The chemical problem at this site, on an IPExxxVDY family protein from Runella, was one of mixed character. Its strands and loops carry aliphatic and aromatic side chains close to charged ones, many of them acidic. A binder has to cover the greasy surface while leaving each nearby polar group with either a partner or access to water.

Target sequence: MEKLTILKNRYGDFCDSIIECLSYKLHYNNRIIEMTTLTRNIEFTDKNVYEIVKFRFTKIKEFKFYEEKGSVNYVVVLGGNFLKIENTYIFDFIPWGENLTTLGDIRKSDFYIICEEFDFEFKQYFDV

Starting design, a 68-residue minibinder with two helices: SGFLDDPSVSKREKHRVIQREFAPLFRRVKAEFLAKLAAAGGSPSPESDDAFRFVLLPAELAMLDGFR

The two are predicted to dock like this:
Amino acid sequence: MEKLTILKNRYGDFCDSIIECLSYKLHYNNRIIEMTTLTRNIEFTDKNVYEIVKFRFTKIKEFKFYEEKGSVNYVVVLGGNFLKIENTYIFDFIPWGENLTTLGDIRKSDFYIICEEFDFEFKQYFDV
Amino acid sequence: SGFLDDPSVSKREKHRVIQREFAPLFRRVKAEFLAKLAAAGGSPSPESDDAFRFVLLPAELAMLDGFR
Repeated sequence: MEKLTILKNRYGDFCDSIIECLSYKLHYNNRIIEMTTLTRNIEFTDKNVYEIVKFRFTKIKEFKFYEEKGSVNYVVVLGGNFLKIENTYIFDFIPWGENLTTLGDIRKSDFYIICEEFDFEFKQYFDV
Repeated sequence: SGFLDDPSVSKREKHRVIQREFAPLFRRVKAEFLAKLAAAGGSPSPESDDAFRFVLLPAELAMLDGFR
């Protein structure tokens, strides 16, 4: 099963996720972004189960993280817009509309990652 | 119905309002946690990061529920 599909099946659109850590690393001229979230596992419909999800984004094409004065971009409140277009992944964590598919619309977001590869792992948490 | 379900408020504005409200919550919970850790003779560590997470997450979820 495709990795983005596996991610969406377990966590949906990441609604109400909390971004715990975001790091940007240079390694052999490659940009590597690592991110840790606290995210609801939507496969549990009878209780509110949160998991620690650790991302590794590689072969970065574009990255934007803008933090407005007096606010933080550490919560994915209304869900993200996660797409695979050909060999490219788009992770838009603050989409400004529904079902946006053009780069012009995605680039309006305050927080997005466009990359060719990603991986994730998780550690289960308790019912909150 | 709550703020997050109000169709007259754009998705962008919903995000901005919530993220501005989370900043002071995070700062308050973090400051209280770090003060308590220091009073107990401790310092930041992977173990204290886990403990902070258990305190912070319920507070954040309670704030989100207040917006619903």

All structures were modelled, and computation rather than experiment decided whether binding rose, fell or held. Each mutant was made from the working design, the best up to that point, and compared with it. Mutations always refer to the binder.

## Mutant 1: R20A and F54M

The R20A, F54M mutant showed poorer predicted binding. The binder's Arg20, in helix 1, had formed a salt bridge with the target's Glu68, and its Phe54, in helix 2, had rested against the target's Phe126. Alanine removed the charge and methionine the ring, so either could have been responsible. The mutant could not be placed reliably on the target, and the starting design was kept.

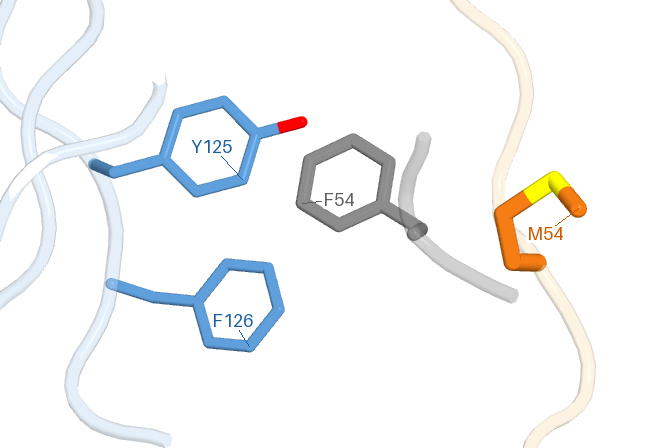
F54M overlaid on the earlier design's pose near target Tyr125 and Phe126, with the old side chain gray, the new one orange and target residues blue. Throughout, dashed lines are the polar contacts of just the one model drawn; the text follows the consensus of the predictions, so the two can differ.

## Mutant 2: R20L and R53Y

With R20L and R53Y, modelled binding was weaker than that of the working design. The binder's Arg53, in helix 2, had paired with the target's Glu20 while lying against Leu38 and Ile52. Neither replacement could preserve a salt bridge, a plausible cause, though no dependable pose emerged to confirm it.

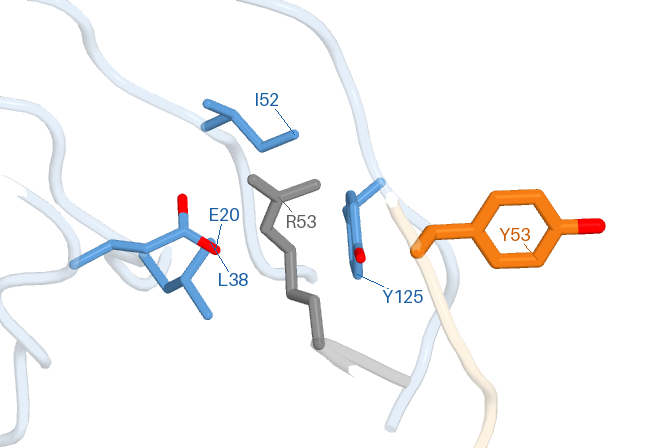
R53Y overlaid on the earlier pose, with target Glu20, Leu38, Ile52 and Tyr125.

## Mutant 3: R12W and I18E

Owing to R12W and I18E, the predicted complex weakened sharply. In helix 1, Arg12 had leaned on the target's Trp96, while the binder's Ile18 had no consistent target contact. The pair brought in a bulky ring and made the helix more negative beside an acidic site. With the new pose uncertain, the cause remained open.

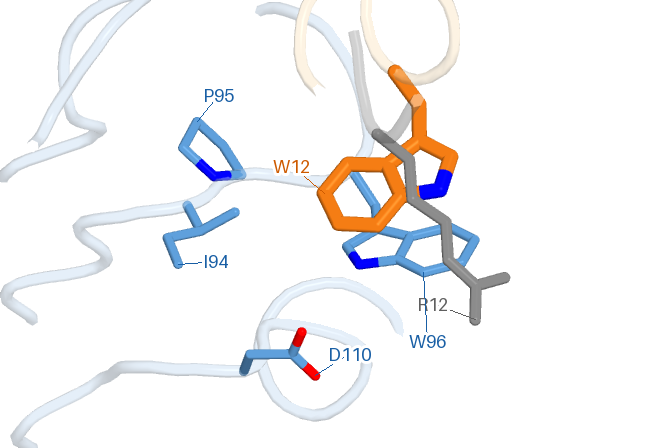
R12W beside target Ile94, Pro95, Trp96 and Asp110.

## Mutant 4: Q19K and F54R

Q19K with F54R gave a much worse predicted binder, with no settled placement. Gln19, in helix 1, had only grazed the target's Ser71, Val72 and Val75. Arginine at binder position 54 put a charge where a ring had met the target's Phe126, which may have been costly, but the lysine could not be ruled out.

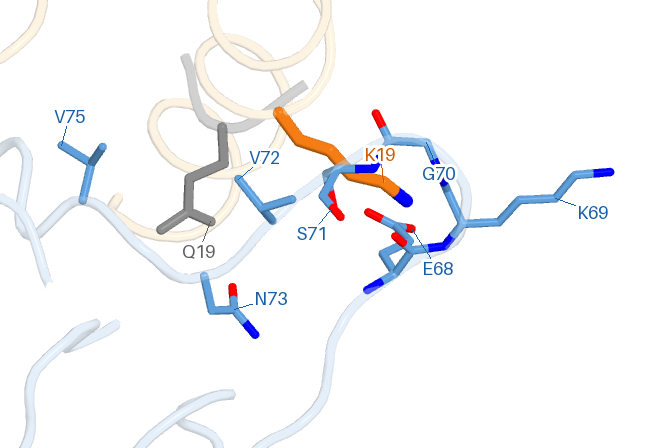
Q19K overlaid on the earlier pose, near target Glu68, Ser71, Val72 and Val75.

## Mutant 5: L4I, R20Q and F22W

With L4I, R20Q and F22W made, binding was expected to be far poorer. The binder's loop residue Leu4 had merely brushed the target's Leu78, and Phe22, in helix 1, had sat against the target's Tyr74. Tryptophan may have crowded that contact, and glutamine gave up the salt bridge to target Glu68. No trustworthy pose was found. Every replacement of Arg20 had lost ground, though always alongside other mutations.

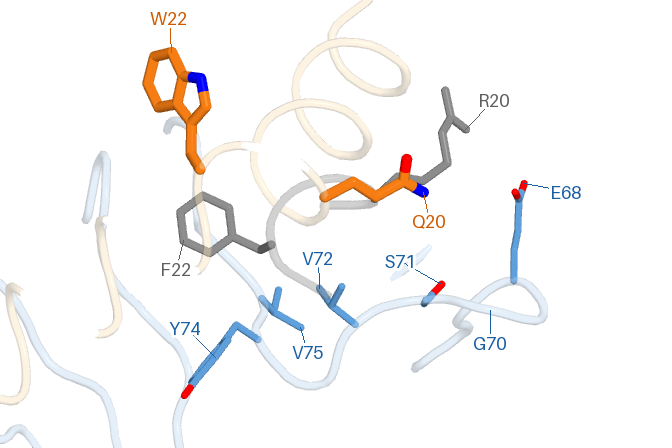
R20Q and F22W, with target residues including Glu68, Val72 and Tyr74.

## Mutant 6: K11P and F54R

K11P and F54R pushed predicted binding steeply downward and left the pose unresolved. Lys11, in helix 1, had been paired with the target's Glu98. Proline removed that charge and may have disturbed the helix. F54R had now appeared in two large losses, which cast suspicion on it without isolating it.

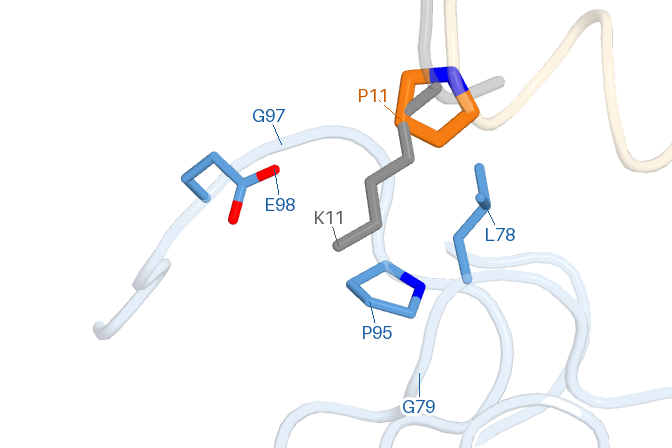
K11P overlaid on the earlier pose, near target Leu78, Pro95 and Glu98.

## Mutant 7: K11R and A62E

The K11R, A62E mutant showed poorer modelled binding and no reliable pose. Arginine retained the positive charge that had faced the target's Glu98, and Ala62, in helix 2, had made no lasting target contact. The old contacts did not explain the loss, and the starting design remained the working design.

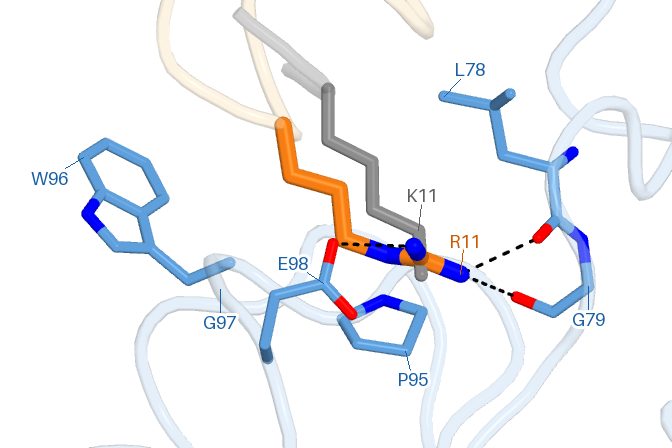
K11R beside target Leu78, Gly79 and Pro95 through Glu98.

## Mutant 8: K11R, Q19R and E60H

For K11R, Q19R and E60H together, predicted binding was far stronger than that of the working design. Arg11 traded the salt bridge with target Glu98 for hydrogen bonds to the backbone of Leu78, Gly79 and Pro95, and lay along Trp96 and Gly97. Arg19, replacing a marginal contact, hydrogen-bonded to the target's Ser71, Val72 and Asn73 and paired with Asp110.

In helix 2, His60 kept the glutamate's contact with target Ile18, added Val75 and hydrogen-bonded to the backbone of Asp16. Removing a negative charge near that aspartate plausibly helped. No single mutation could be credited, particularly as K11R had just featured in a loss. All three were carried forward.

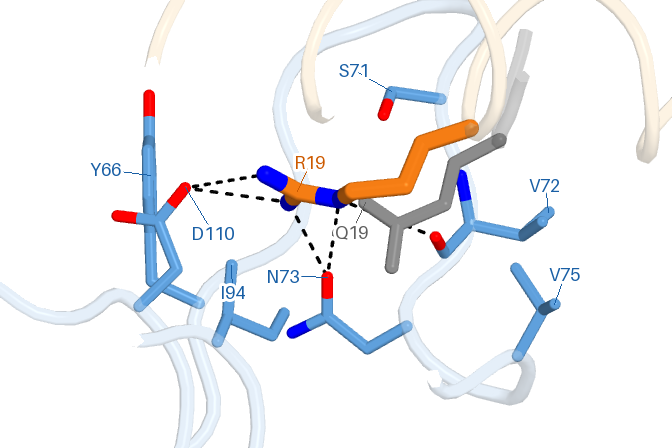
Q19R among target residues including Ser71, Val72, Asn73 and Asp110.

## Mutant 9: L4Y, R11W and A23L

After L4Y, R11W and A23L, the modelled complex held about as well as before. Tyr4 turned a glancing contact into packing on the target's Val77 and Leu78, with a hydrogen bond to the Val77 backbone. Trp11 covered much the same loop surface as arginine but lost its backbone hydrogen bonds, and Leu23, in helix 1, touched target Val72 as alanine had. Gains and losses may have cancelled, and none of the three was kept.

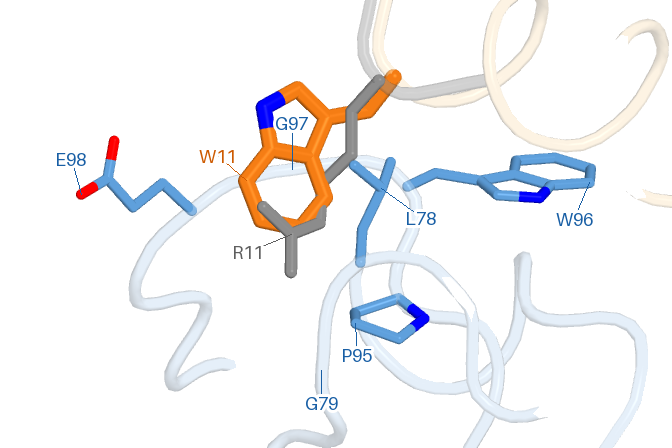
R11W beside target Leu78, Gly79 and Pro95 through Glu98.

## Mutant 10: H15Y, A39S and D50A

H15Y, A39S and D50A brought essentially no change in predicted binding. In helix 1, Tyr15 extended the histidine's packing on target Leu78 and Ile94 to Val77 and Trp96, and hydrogen-bonded to the backbone of Leu78 and Phe93 instead of Pro95. The binder's Arg19, however, lost its hydrogen bonds to target Ser71 and Val72, perhaps offsetting this. Binder position 39 stayed clear of the target, and Ala50, in helix 2, gave up only faint contacts. The working design stood.

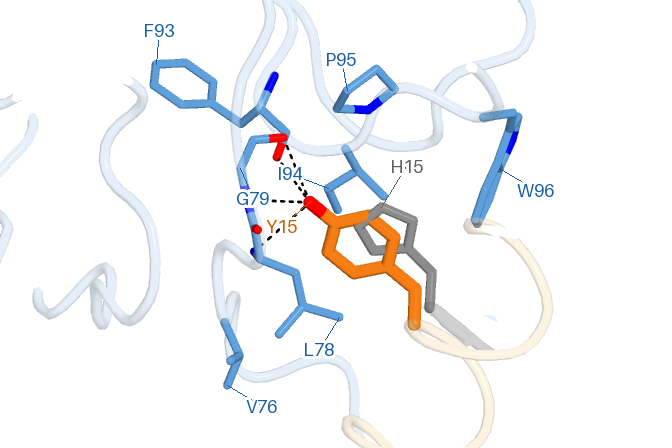
H15Y among target residues including Leu78, Phe93, Ile94 and Trp96.

## Mutant 11: R53K

With R53K alone, binding was expected to be poorer. Lysine preserved the salt bridge to the target's Glu20 and the packing on Leu38 and Ile52, but no longer reached Phe126. Elsewhere, binder Leu57 came away from target Leu38, and binder Ala23 from target Val72. Charge alone was apparently insufficient: arginine's longer reach and flat guanidinium group may have seated the binder better, and it was retained.

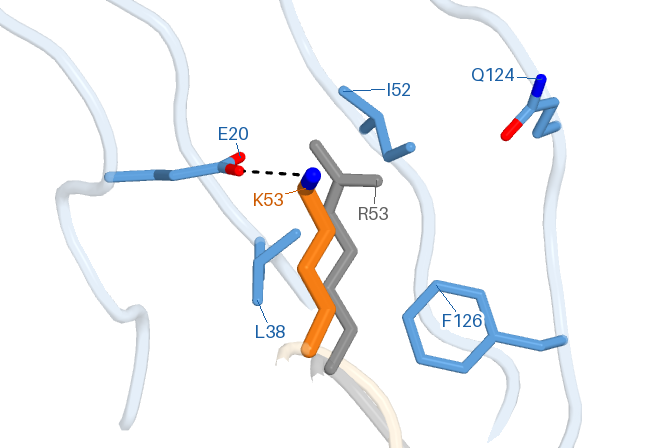
R53K with target Glu20, Leu38, Ile52, Gln124 and Phe126.

## Mutant 12: L57K and L61F

L57K and L61F drove predicted binding far downward, with no credible pose. In helix 2, Leu57 had nestled among the target's Leu38, Tyr50, Phe126 and Val128, and Leu61 had also touched Tyr50. Burying a lysine in that hydrophobic patch was a likely penalty, although the larger Phe61 may have contributed.

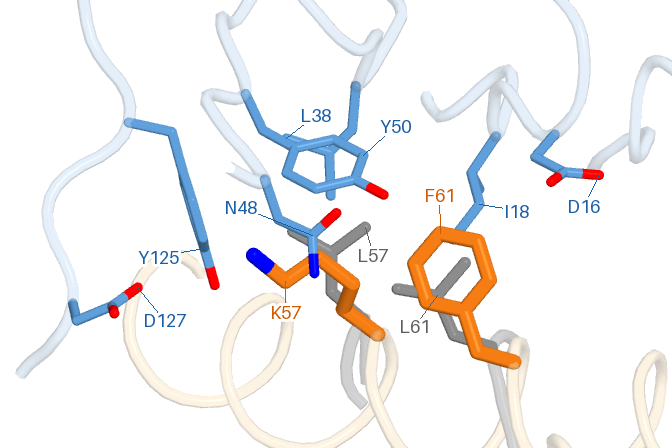
L57K and L61F, with target residues including Ile18, Leu38, Asn48 and Tyr50.

## Mutant 13: F22A and L61R

The F22A, L61R mutant showed much poorer predicted binding and could not be placed with confidence. In the working design, Phe22 spanned the target's Ile18, Val72, Tyr74 and Val75, a surface alanine was too small to cover. Arginine at binder position 61 replaced a nonpolar contact on target Tyr50 with a charged group. Either could account for the loss.

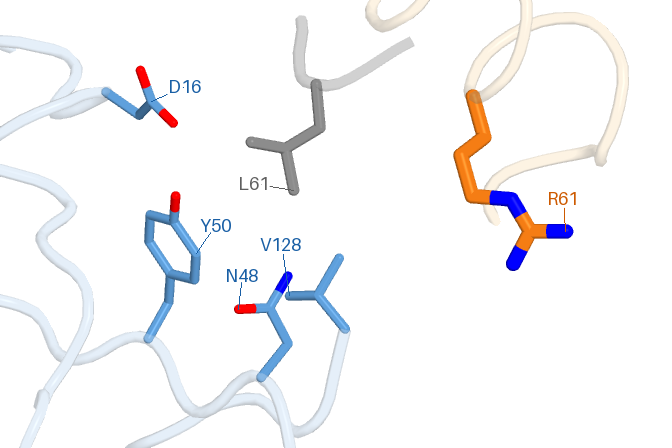
L61R overlaid on the earlier pose, with target Asp16, Asn48, Tyr50 and Val128.

## Mutant 14: R19Q and D50E

With R19Q and D50E, modelled binding was stronger than that of the working design. The restored Gln19 gave up arginine's contacts, including the salt bridge to target Asp110, and instead hydrogen-bonded to the backbone of Tyr74 and Val76, partners well suited to an amide. Glu50, one methylene longer than aspartate, turned a faint touch on the target's Gln124 into a hydrogen bond. The binder's Arg12 also gained salt bridges to target Glu68 and Asp110.

Both mutations were carried forward, their shares unknown. The result suggested that Arg19 had not been essential to the gain in mutant 8.

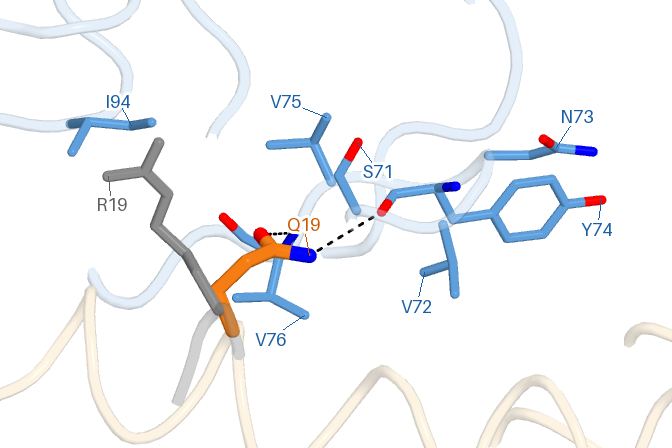
R19Q beside target Ser71 through Val76 and Ile94.

## Mutant 15: L57W

Owing to L57W, the predicted complex strengthened. Tryptophan kept leucine's contacts with the target's Leu38 and Tyr50, left Phe126 and Val128, and reached Ile18, Thr39, Arg40 and Asn48. It also hydrogen-bonded to the backbone of target Lys47. The indole seemed to suit a broad hydrophobic patch with a polar rim, offering both surface and a donor.

The binder's Glu50 now engaged target Lys123 and Tyr125, while its Arg12 lost the recently gained salt bridges. As the only mutation, L57W could be credited with the net gain, and it joined the working design.

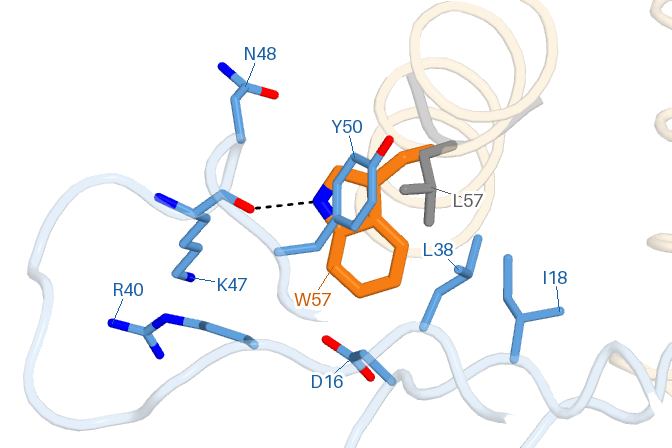
L57W among target residues including Ile18, Leu38, Arg40, Lys47 and Tyr50.

## Mutant 16: Q19L and R53I

Q19L with R53I made a far worse predicted binder. Leu19 touched the target's Val72 but could not reproduce glutamine's hydrogen bonds to the backbone of Tyr74 and Val76. Ile53 still met target Leu38, but lost Tyr50 and Ile52 and sat against Glu20 with no charge to offer. The binder's Glu50 also let go of target Tyr125. Both mutations probably left polar target groups unsatisfied, and neither was kept.

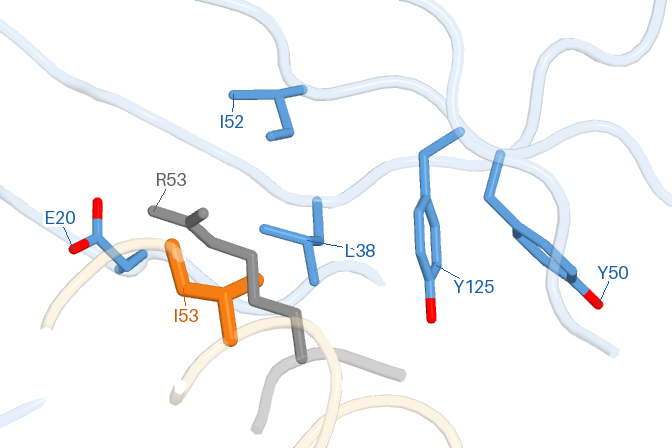
R53I with target Glu20, Leu38, Tyr50, Ile52 and Tyr125.

## Mutant 17: F26L, E50Y and R53G

With F26L, E50Y and R53G made, binding was expected to be poorer. Leu26, in helix 1, kept the target's Tyr74 but lost Val72. Tyrosine at binder position 50 exchanged the polar bonds to target Lys123 and Tyr125 for packing on Ile52, Lys123 and Val128. Gly53 forfeited the salt bridge to target Glu20 and nearly all its packing, and may have loosened the helix. The three effects could not be separated, and the working design was unchanged.

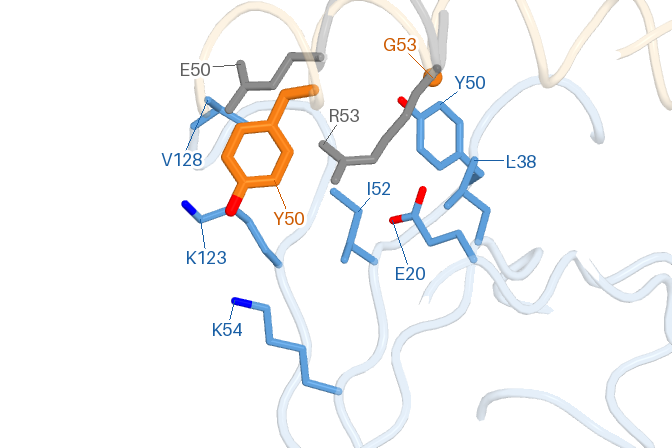
E50Y and R53G, with target residues including Glu20, Leu38, Ile52 and Lys123.

## What the predictions favored

The best design overall was mutant 15, which differed from the start by K11R, D50E, L57W and E60H. It had a confidently modelled interface and was predicted to bind far better than the starting design.

Final sequence: SGFLDDPSVSRREKHRVIQREFAPLFRRVKAEFLAKLAAAGGSPSPESDEAFRFVLWPAHLAMLDGFR

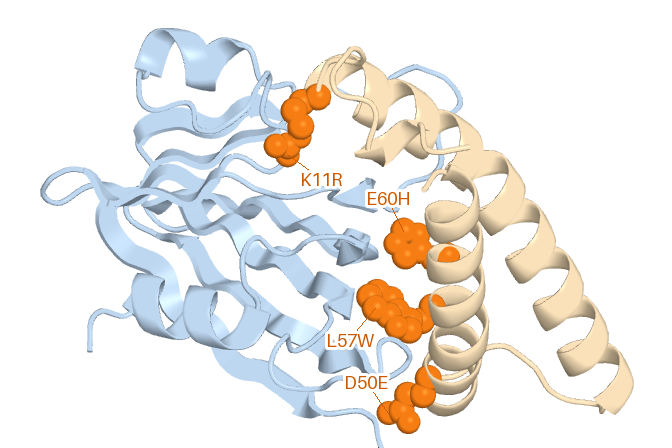
The whole final complex, with the target pale blue, the binder pale orange and side chains that differ from the start as orange spheres.

On helix 2, the clearest preferences came from single mutations. The predictions favored tryptophan at binder position 57, over the target's Leu38 and Tyr50, and arginine at 53, pairing with target Glu20 while packing beside it. Every replacement of Arg53 accompanied a loss, even lysine. With less direct support, they favored glutamate at 50 for target Lys123 and Tyr125, histidine at 60 for the Asp16 backbone, and hydrophobic Phe54 and Leu61.

On helix 1, they favored phenylalanines at 22 and 26 over the target's Val72 and Tyr74, together with side chains able to bond to target backbone: Gln19 to Tyr74 and Val76, His15 to Val76, and Arg11 to Gly79, with Arg11 also pairing with Glu98. Aromatic residues at binder positions 4, 11 and 15 were tolerated in combination with other changes, without a net gain.

What to avoid was inferred mostly from combined mutations. The predictions disfavored charges at binder positions 54, 57 and 61, a much smaller or larger residue at 22, proline at 11, the loss of Arg20, and purely nonpolar side chains at 19 and 53, where the target offered polar partners.